The site on this Xanthomonas LprI family protein posed a problem of mixed chemistry: a helix bearing both positive and negative charges ran into a glycine-containing loop, with aromatic and aliphatic side chains nearby. The binder was an antibody Fv, with heavy (HC) and light (LC) chains each numbered sequentially. Residues without a chain label belong to the target. All structures and outcomes were computational predictions, untested by experiment.

Target: MDLATTAQSNACWTKEVAQSQAHLNDYLQAARTRALTDFGLSADAFDAAQAAWRTYSERQCGNVRVLWGTASVALAKAASCRVDLNDQRSHDLWKSYLTYADRTPSIMPEPALRSGK

Starting design: VH: EVQLQESGPSLVKPSQTLSLTCSVTGDSITSGLWSWIRKFPGNKLEYMGYINTDGDTDYHPSLKSRISITRDTSKNQYYLQLNSVTTEDTATYYCARNPGEYWGQGTSVTVSS VL: DIVLTQSPATLSVTPGDSVSLSCRASQSVMPFLHWYQQKSHESPRLLIKYASTRVSGIPSRFSGSGSGTDFTLSINSVETEDFGMYFCQQTFNFPLTFGGGTKLEIK

Co-folded model of the target and the binder:
Amino acid sequence: MDLATTAQSNACWTKEVAQSQAHLNDYLQAARTRALTDFGLSADAFDAAQAAWRTYSERQCGNVRVLWGTASVALAKAASCRVDLNDQRSHDLWKSYLTYADRTPSIMPEPALRSGK
Amino acid sequence: EVQLQESGPSLVKPSQTLSLTCSVTGDSITSGLWSWIRKFPGNKLEYMGYINTDGDTDYHPSLKSRISITRDTSKNQYYLQLNSVTTEDTATYYCARNPGEYWGQGTSVTVSS
Amino acid sequence: DIVLTQSPATLSVTPGDSVSLSCRASQSVMPFLHWYQQKSHESPRLLIKYASTRVSGIPSRFSGSGSGTDFTLSINSVETEDFGMYFCQQTFNFPLTFGGGTKLEIK
């Protein structure tokens, strides 16, 4: 992020978090659809795994926020944690549910993983 | 290779129960989504419902009051029961596995007095 | 329920023509839209899955495109074996639904 002020930094990170969440929601919806209607996985099994991930991710990024306390960078660190976990989850869902065993192109594009951090 | 075969009566009287069997070979019905689909005169297809890996079912809302899909995993078969049939239930009935690559050959059922 | 509207209801063509069949959904089905062919006295045959992925063994003259609500099945240079019914199906949301079909017939 190219950041000129704290207010500009916070606005940029708010946008990045929102974008990563929307991206995850798209992959989550597609993965759930394929799991349930094509593979016949139970809704309970799929939803329980996602709920466990959500609990983990909230606690992890909550701990990151605590580590930075009142520091001016604390919002950026918490936001970066949120984005990294959302992006990794999108990729994990894509790999598990939205690909084929052979070389057939995947049902949805491979989601990008952010570099660094 | 997965193969599905429907069996059951070709003629059922109104108000009776239609009972069909799908016999599956080449894969276990405990894996995947196993469906009943029917085709009416006039080439309309209706997805009736399914049974999944856990034995959970869901049914087309218009059929919920009179449909049941069950299975016998030891025989690798699943079943359709449709209660209180009328002439509007006259159709060709198919069993199929989602996503639609494997279908039975279909069985024609007429509901008539 | 997600309604799939197929058009035209009937398409009369000469072998060698190229055609497009339309399927329009009442709401987004993402890529969970599939195309079937059904000839007389046969079971439906899956041609295209997930809007654009041709099933193994289906001739390359068949292709699918679209996303969201508007989907197209294209047949380049129709052959005599292609005449019959074509259905779209969505598997995005239950109840799973089929379109009303397009009849492809010889002119």

Each trial mutated the best design so far, called the template, and was compared with it.

Trial 1 changed HC glycine 32 to threonine and LC tyrosine 50 to isoleucine. The glycine had grazed Phe39 and Gly40, while the tyrosine had hydrogen-bonded to Arg34 and Asp38 and lain against Tyr100 and Ile107. The changes greatly decreased predicted affinity. No reliable pose emerged, and either crowding at the loop or lost hydrogen bonds could have been responsible.

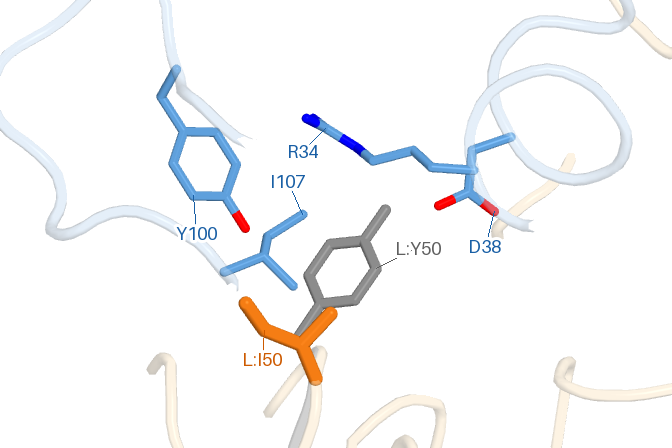
LC tyrosine 50 to isoleucine, overlaid on the template pose near Arg34, Asp38, Tyr100 and Ile107, with the old side chain gray, the new orange and target residues blue. In every panel, a dashed line is a polar contact in that particular model; a bond that most other predictions lack is treated as absent in the text.

Trial 2 changed HC threonine 53 to methionine and LC proline 31 to valine. The threonine had hydrogen-bonded to the Gly40 backbone, and the proline had contacted Ile107. Predicted affinity increased, and this variant became the template. Methionine kept the bond between backbones and reached Leu41, while valine only brushed Ile107. The added hydrophobic contact may have helped, although neither mutation was tested alone.

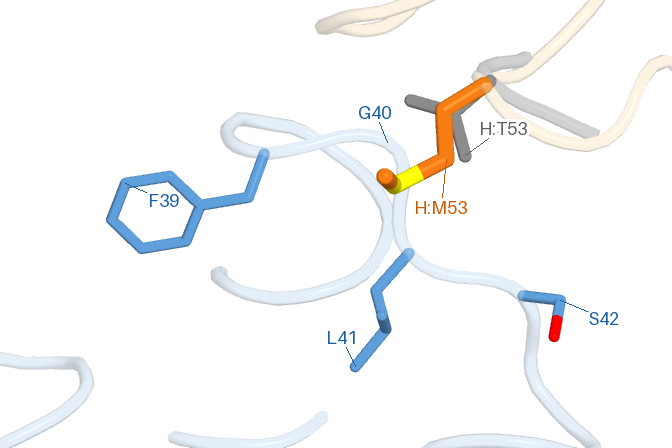
HC threonine 53 to methionine beside Gly40 and Leu41.

Trial 3 changed HC glycine 32 to threonine and LC phenylalanine 92 to asparagine. The glycine had skirted Asp38 through Gly40, and the phenylalanine had rested on Gln29 and Thr33. The pair was computed to be strongly destabilizing for binding. Both variants carrying this threonine lacked a dependable pose, suggesting, without proving, that there was little room beside the loop.

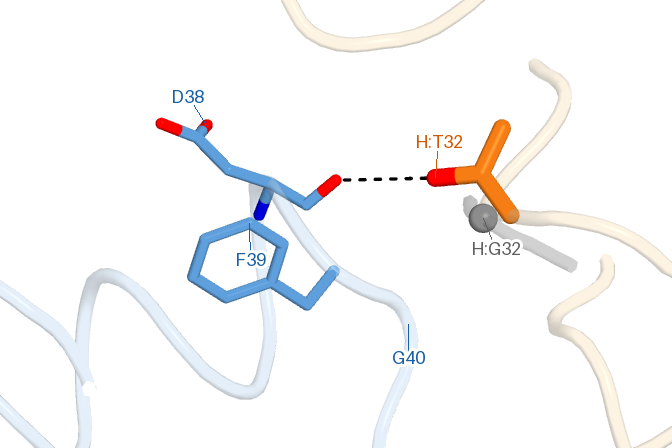
HC glycine 32 to threonine near Asp38, Phe39 and Gly40.

Trial 4 changed HC asparagine 98 to aspartate, at a position lightly touching Thr37 and Asp38. With this mutation, the Fv became a far weaker predicted binder. It could not be placed confidently, perhaps because the new carboxylate repelled Asp38 and could not donate a hydrogen bond.

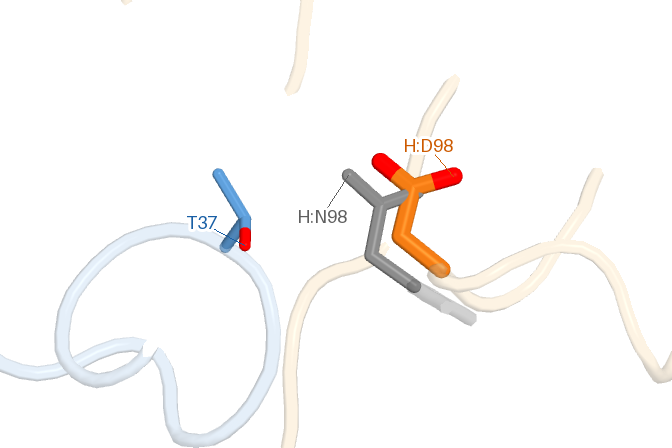
HC asparagine 98 to aspartate near Thr37.

Trial 5 changed LC phenylalanine 32 to serine, replacing a ring that covered Ala30, Thr33 and Arg34. The variant was predicted to bind worse. Serine only grazed Thr33, and LC Tyr50 lost its Arg34 bond and Tyr100 contact. The ring had probably supplied a broad nonpolar face against the helix.

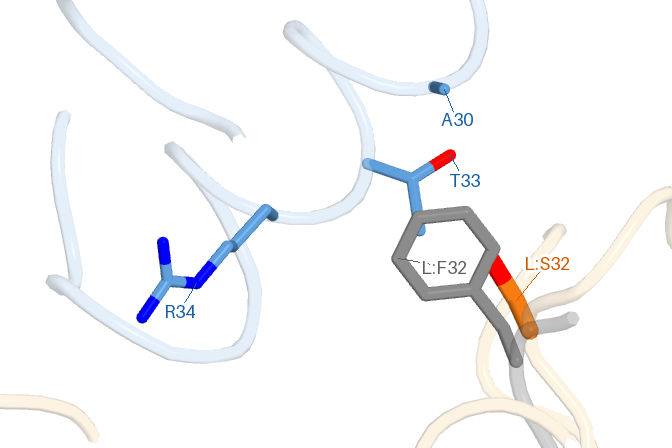
LC phenylalanine 32 to serine beside Ala30, Thr33 and Arg34.

Trial 6 changed LC lysine 49 to histidine and LC tyrosine 50 to phenylalanine. Both had contacted Tyr100, and the tyrosine had also bonded to Arg34 and Asp38. Modelled binding was probably looser than the template's. Histidine still met Tyr100, but phenylalanine kept only its packing against Arg34 and Ile107. The missing hydroxyl was a plausible cause, though it was not isolated.

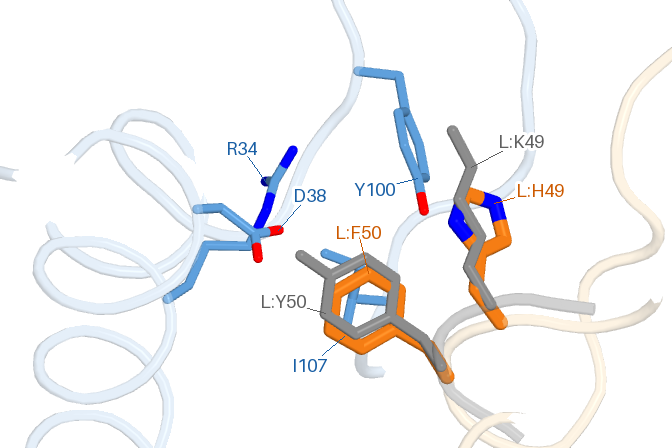
LC tyrosine 50 to phenylalanine and LC lysine 49 to histidine near Arg34, Asp38 and Tyr100.

Trial 7 changed LC methionine 30 to serine and LC tyrosine 50 to glutamate. The methionine had lain on Gln29, Ala30 and Met108, and the tyrosine had bridged Arg34 and Asp38. The mutations decreased predicted affinity. Serine made no lasting contact, and glutamate bonded to Tyr100 but brought negative charge close to Asp38. Lost packing and repulsion may both have contributed.

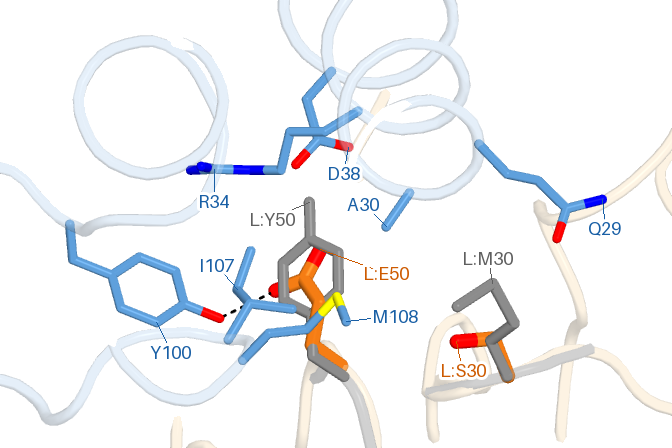
LC tyrosine 50 to glutamate and LC methionine 30 to serine near Gln29, Asp38, Tyr100 and Met108.

Trial 8 changed HC leucine 33 to methionine and LC phenylalanine 32 to serine. The leucine had sat against Thr37 and Gly40, and the phenylalanine against the helix. Computed affinity fell far below the template's, with no trustworthy pose. Because the serine alone had cost less, methionine appeared to add harm, perhaps by fitting less well than branched leucine.

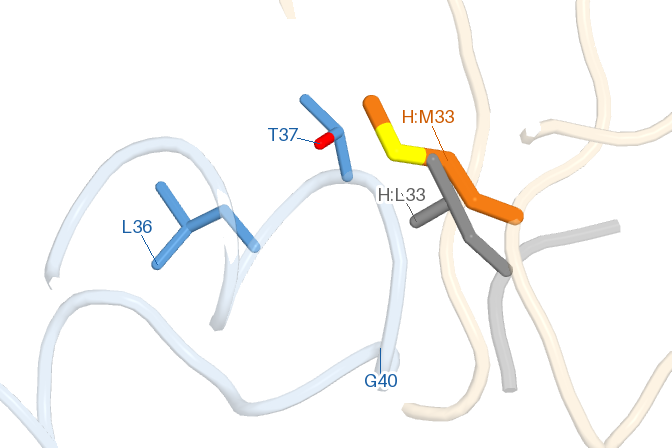
HC leucine 33 to methionine near Leu36, Thr37 and Gly40.

Trial 9 changed HC leucine 33 to aspartate and HC aspartate 54 to glutamate. These had contacted Thr37 and Gly40 and, faintly, Ser42, respectively. The predicted effect on binding was severely destabilizing. No pose was credible. Burying a charge in place of leucine seemed the likelier fault.

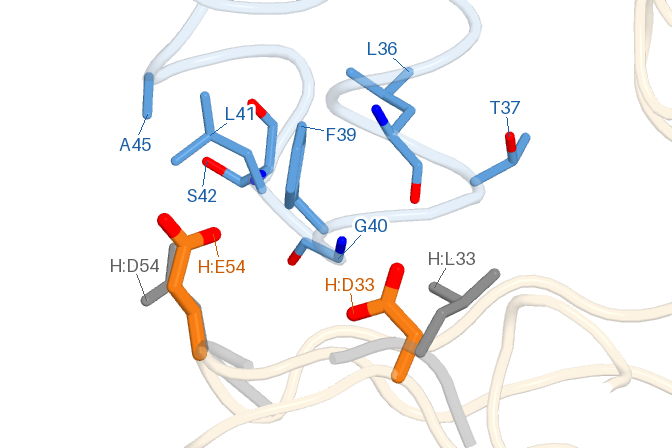
HC leucine 33 to aspartate and HC aspartate 54 to glutamate, overlaid on the template pose near Thr37, Gly40 and Ser42.

Trial 10 changed HC aspartate 54 to glutamine and LC tyrosine 50 to asparagine. The aspartate had brushed Ser42, and the tyrosine had contacted Arg34, Asp38, Tyr100 and Ile107. The Fv became a tighter predicted binder and the new template. Glutamine settled against Ser42, while asparagine bonded to Tyr100 and retained Ile107. The bonds to Arg34 and Asp38 were thus dispensable here, but credit could not be divided between the mutations.

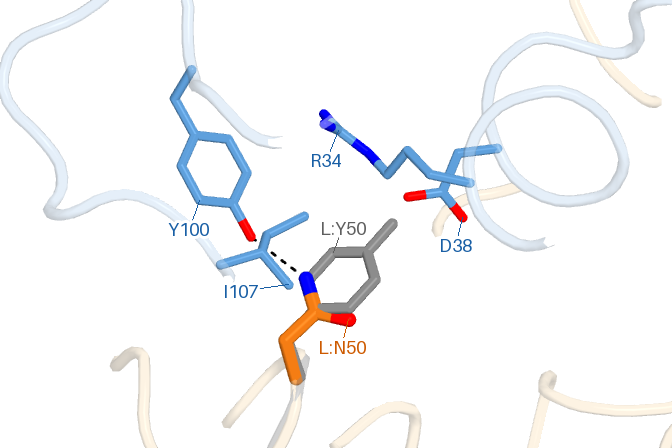
LC tyrosine 50 to asparagine among Arg34, Asp38, Tyr100 and Ile107.

Trial 11 changed HC leucine 33 to histidine and LC phenylalanine 32 to tyrosine. The leucine had met Thr37 and Gly40, and the phenylalanine Ala30, Thr33 and Ile107. The variant was expected to bind much worse. Its placement was uncertain, and added polarity or bulk at either nonpolar contact could have been the cause.

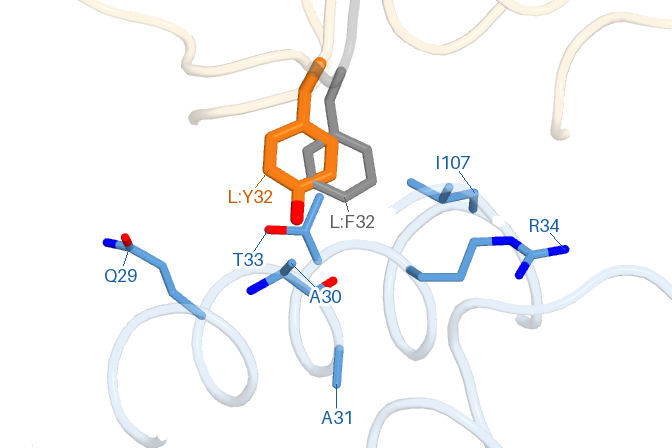
LC phenylalanine 32 to tyrosine, overlaid on the template pose near Ala30, Thr33 and Ile107.

Trial 12 changed LC phenylalanine 92 to serine, removing a ring from Gln29 and Thr33. Predicted binding was probably indistinguishable from that of the template, which was retained. Serine just reached Thr33, LC Phe32 regained Arg34, and LC Met30 lost Met108. The ring at this position apparently contributed little overall.

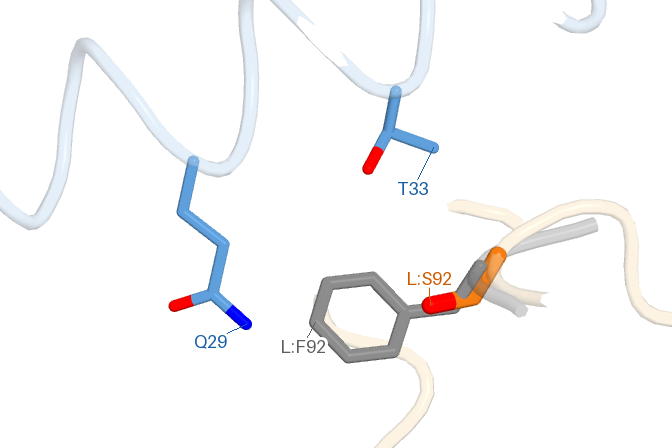
LC phenylalanine 92 to serine beside Gln29 and Thr33.

Trial 13 changed LC phenylalanine 32 to serine and LC asparagine 50 to proline. The ring had covered Ala30, Thr33 and Ile107, and the asparagine had bonded to Tyr100. The changes sharply decreased predicted affinity and left no convincing pose. Proline could not make that bond and may have distorted its loop, compounding the loss of the ring.

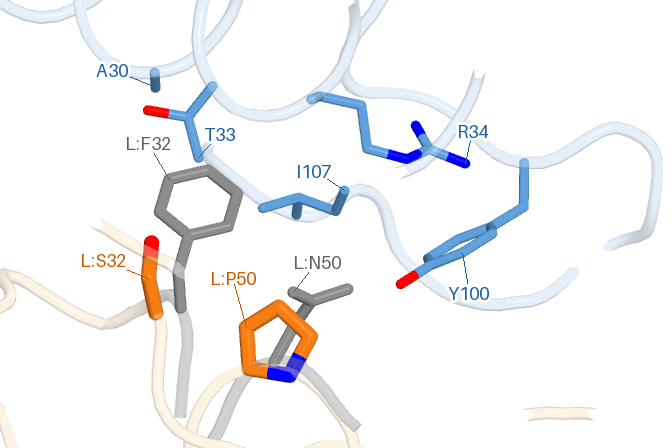
LC phenylalanine 32 to serine and LC asparagine 50 to proline, overlaid on the template pose near Thr33, Tyr100 and Ile107.

Trial 14 changed LC phenylalanine 32 to glutamine, again at the contact with Ala30, Thr33 and Ile107. Modelled affinity dropped steeply, and no pose was well supported. Like serine, the flexible polar amide seemed a poor substitute for a flat hydrophobic ring.

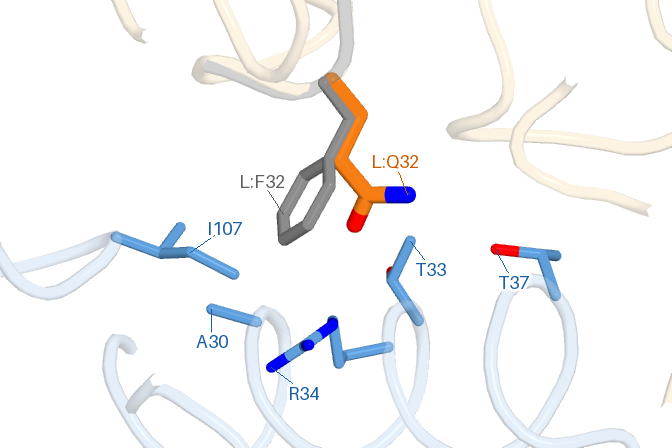
LC phenylalanine 32 to glutamine, overlaid on the template pose near Ala30, Thr33 and Ile107.

Trial 15 changed HC methionine 53 to phenylalanine. The methionine had touched Gly40 and Leu41 and formed a backbone hydrogen bond to Gly40. The mutation was computed to destabilize binding strongly. Phenylalanine still touched Gly40 but lost that bond and Leu41, and HC Leu33 also left Gly40. A new bond from HC Asn52 to Gly40 did not compensate. The rigid ring probably could not follow the loop closely.

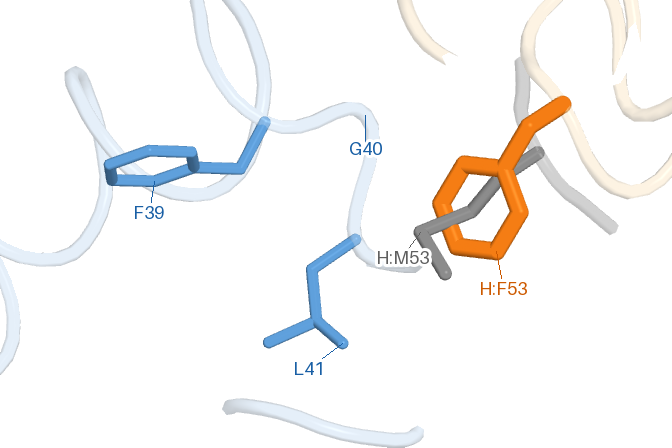
HC methionine 53 to phenylalanine beside Phe39, Gly40 and Leu41.

Trial 16 changed HC asparagine 52 to tyrosine and LC threonine 91 to leucine. The asparagine had abutted Gly40, and the threonine had grazed Thr33 and Thr37. The Fv became a weaker predicted binder. Tyrosine spread across Leu36, Gly40 and Ser42, and leucine pressed on Thr37, but HC Asn98 lost its bond to the Thr37 backbone. The added bulk may have displaced more useful interactions.

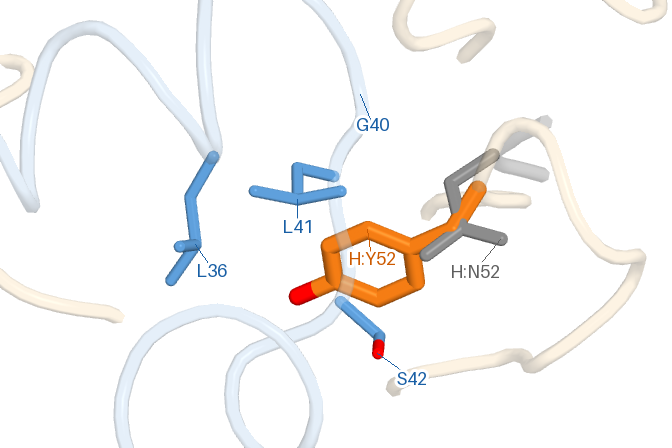
HC asparagine 52 to tyrosine near Leu36, Gly40 and Ser42.

Trial 17 changed LC asparagine 50 to histidine, replacing a residue that bonded to Tyr100 and touched Ile107. The variant was predicted to bind better and became the template. Histidine bonded to both Asp38 and Tyr100 and packed against Tyr100 and Ile107, while LC Phe32 regained Arg34. Its compact ring, with two nitrogens available for hydrogen bonding, apparently suited both the polar partners and the nonpolar surface.

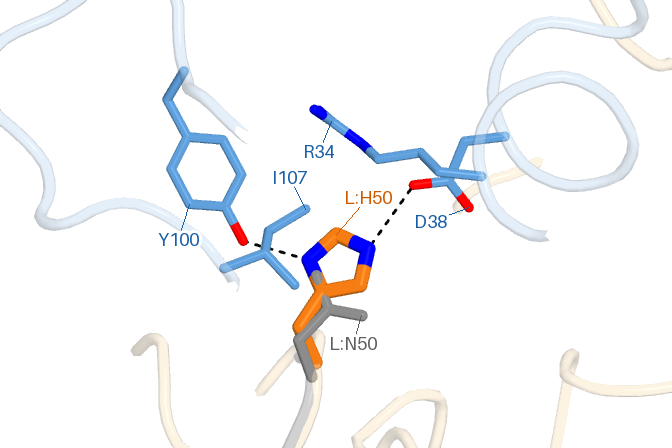
LC asparagine 50 to histidine among Arg34, Asp38, Tyr100 and Ile107.

Trial 18 changed HC aspartate 56 to tryptophan and LC phenylalanine 94 to threonine. The aspartate had skimmed Ser42, and the phenylalanine had made no persistent target contact. Predicted binding was probably looser than the template's. Both positions remained just as peripheral, so the contacts did not explain the decline.

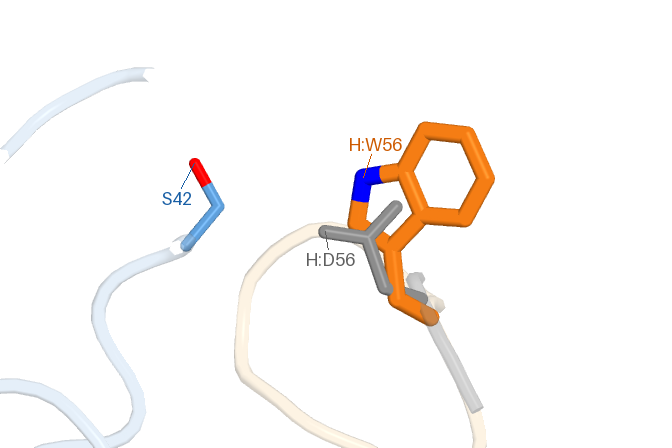
HC aspartate 56 to tryptophan near Ser42.

The best design came from trial 17, with a confidently modelled interface and far better predicted binding than the start. It carried HC threonine 53 to methionine, HC aspartate 54 to glutamine, LC proline 31 to valine and LC tyrosine 50 to histidine.

Final design: VH: EVQLQESGPSLVKPSQTLSLTCSVTGDSITSGLWSWIRKFPGNKLEYMGYINMQGDTDYHPSLKSRISITRDTSKNQYYLQLNSVTTEDTATYYCARNPGEYWGQGTSVTVSS VL: DIVLTQSPATLSVTPGDSVSLSCRASQSVMVFLHWYQQKSHESPRLLIKHASTRVSGIPSRFSGSGSGTDFTLSINSVETEDFGMYFCQQTFNFPLTFGGGTKLEIK

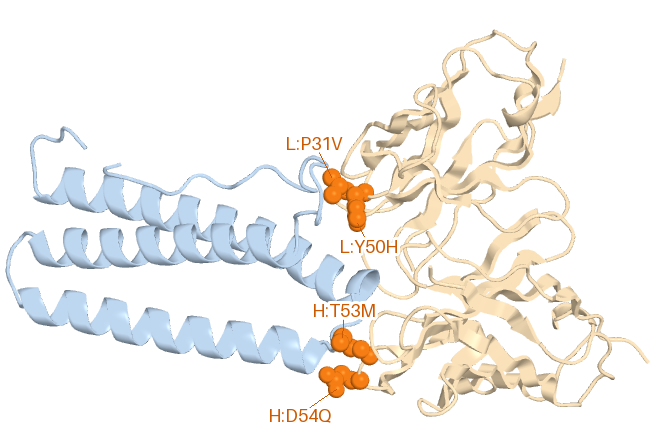
The final complex, with the target pale blue, the binder pale orange and side chains differing from the start as orange spheres.

Overall, the predictions favored a hydrophobic ring at LC 32 over Ala30, Thr33 and Arg34, and a polar ring at LC 50 linking Asp38 to Tyr100 beside Ile107. At the Gly40 loop, they favored flexible methionine at HC 53, keeping the backbone bond while reaching Leu41, and a neutral amide at HC 98 bonding to Thr37. Support for HC Gly32, HC Leu33, HC Gln54 and LC Met30 came only from paired mutations, while LC 92 tolerated serine. The predictions disfavored negative charge near Asp38, polar replacements for LC Phe32 and bulky rings against the Gly40 loop.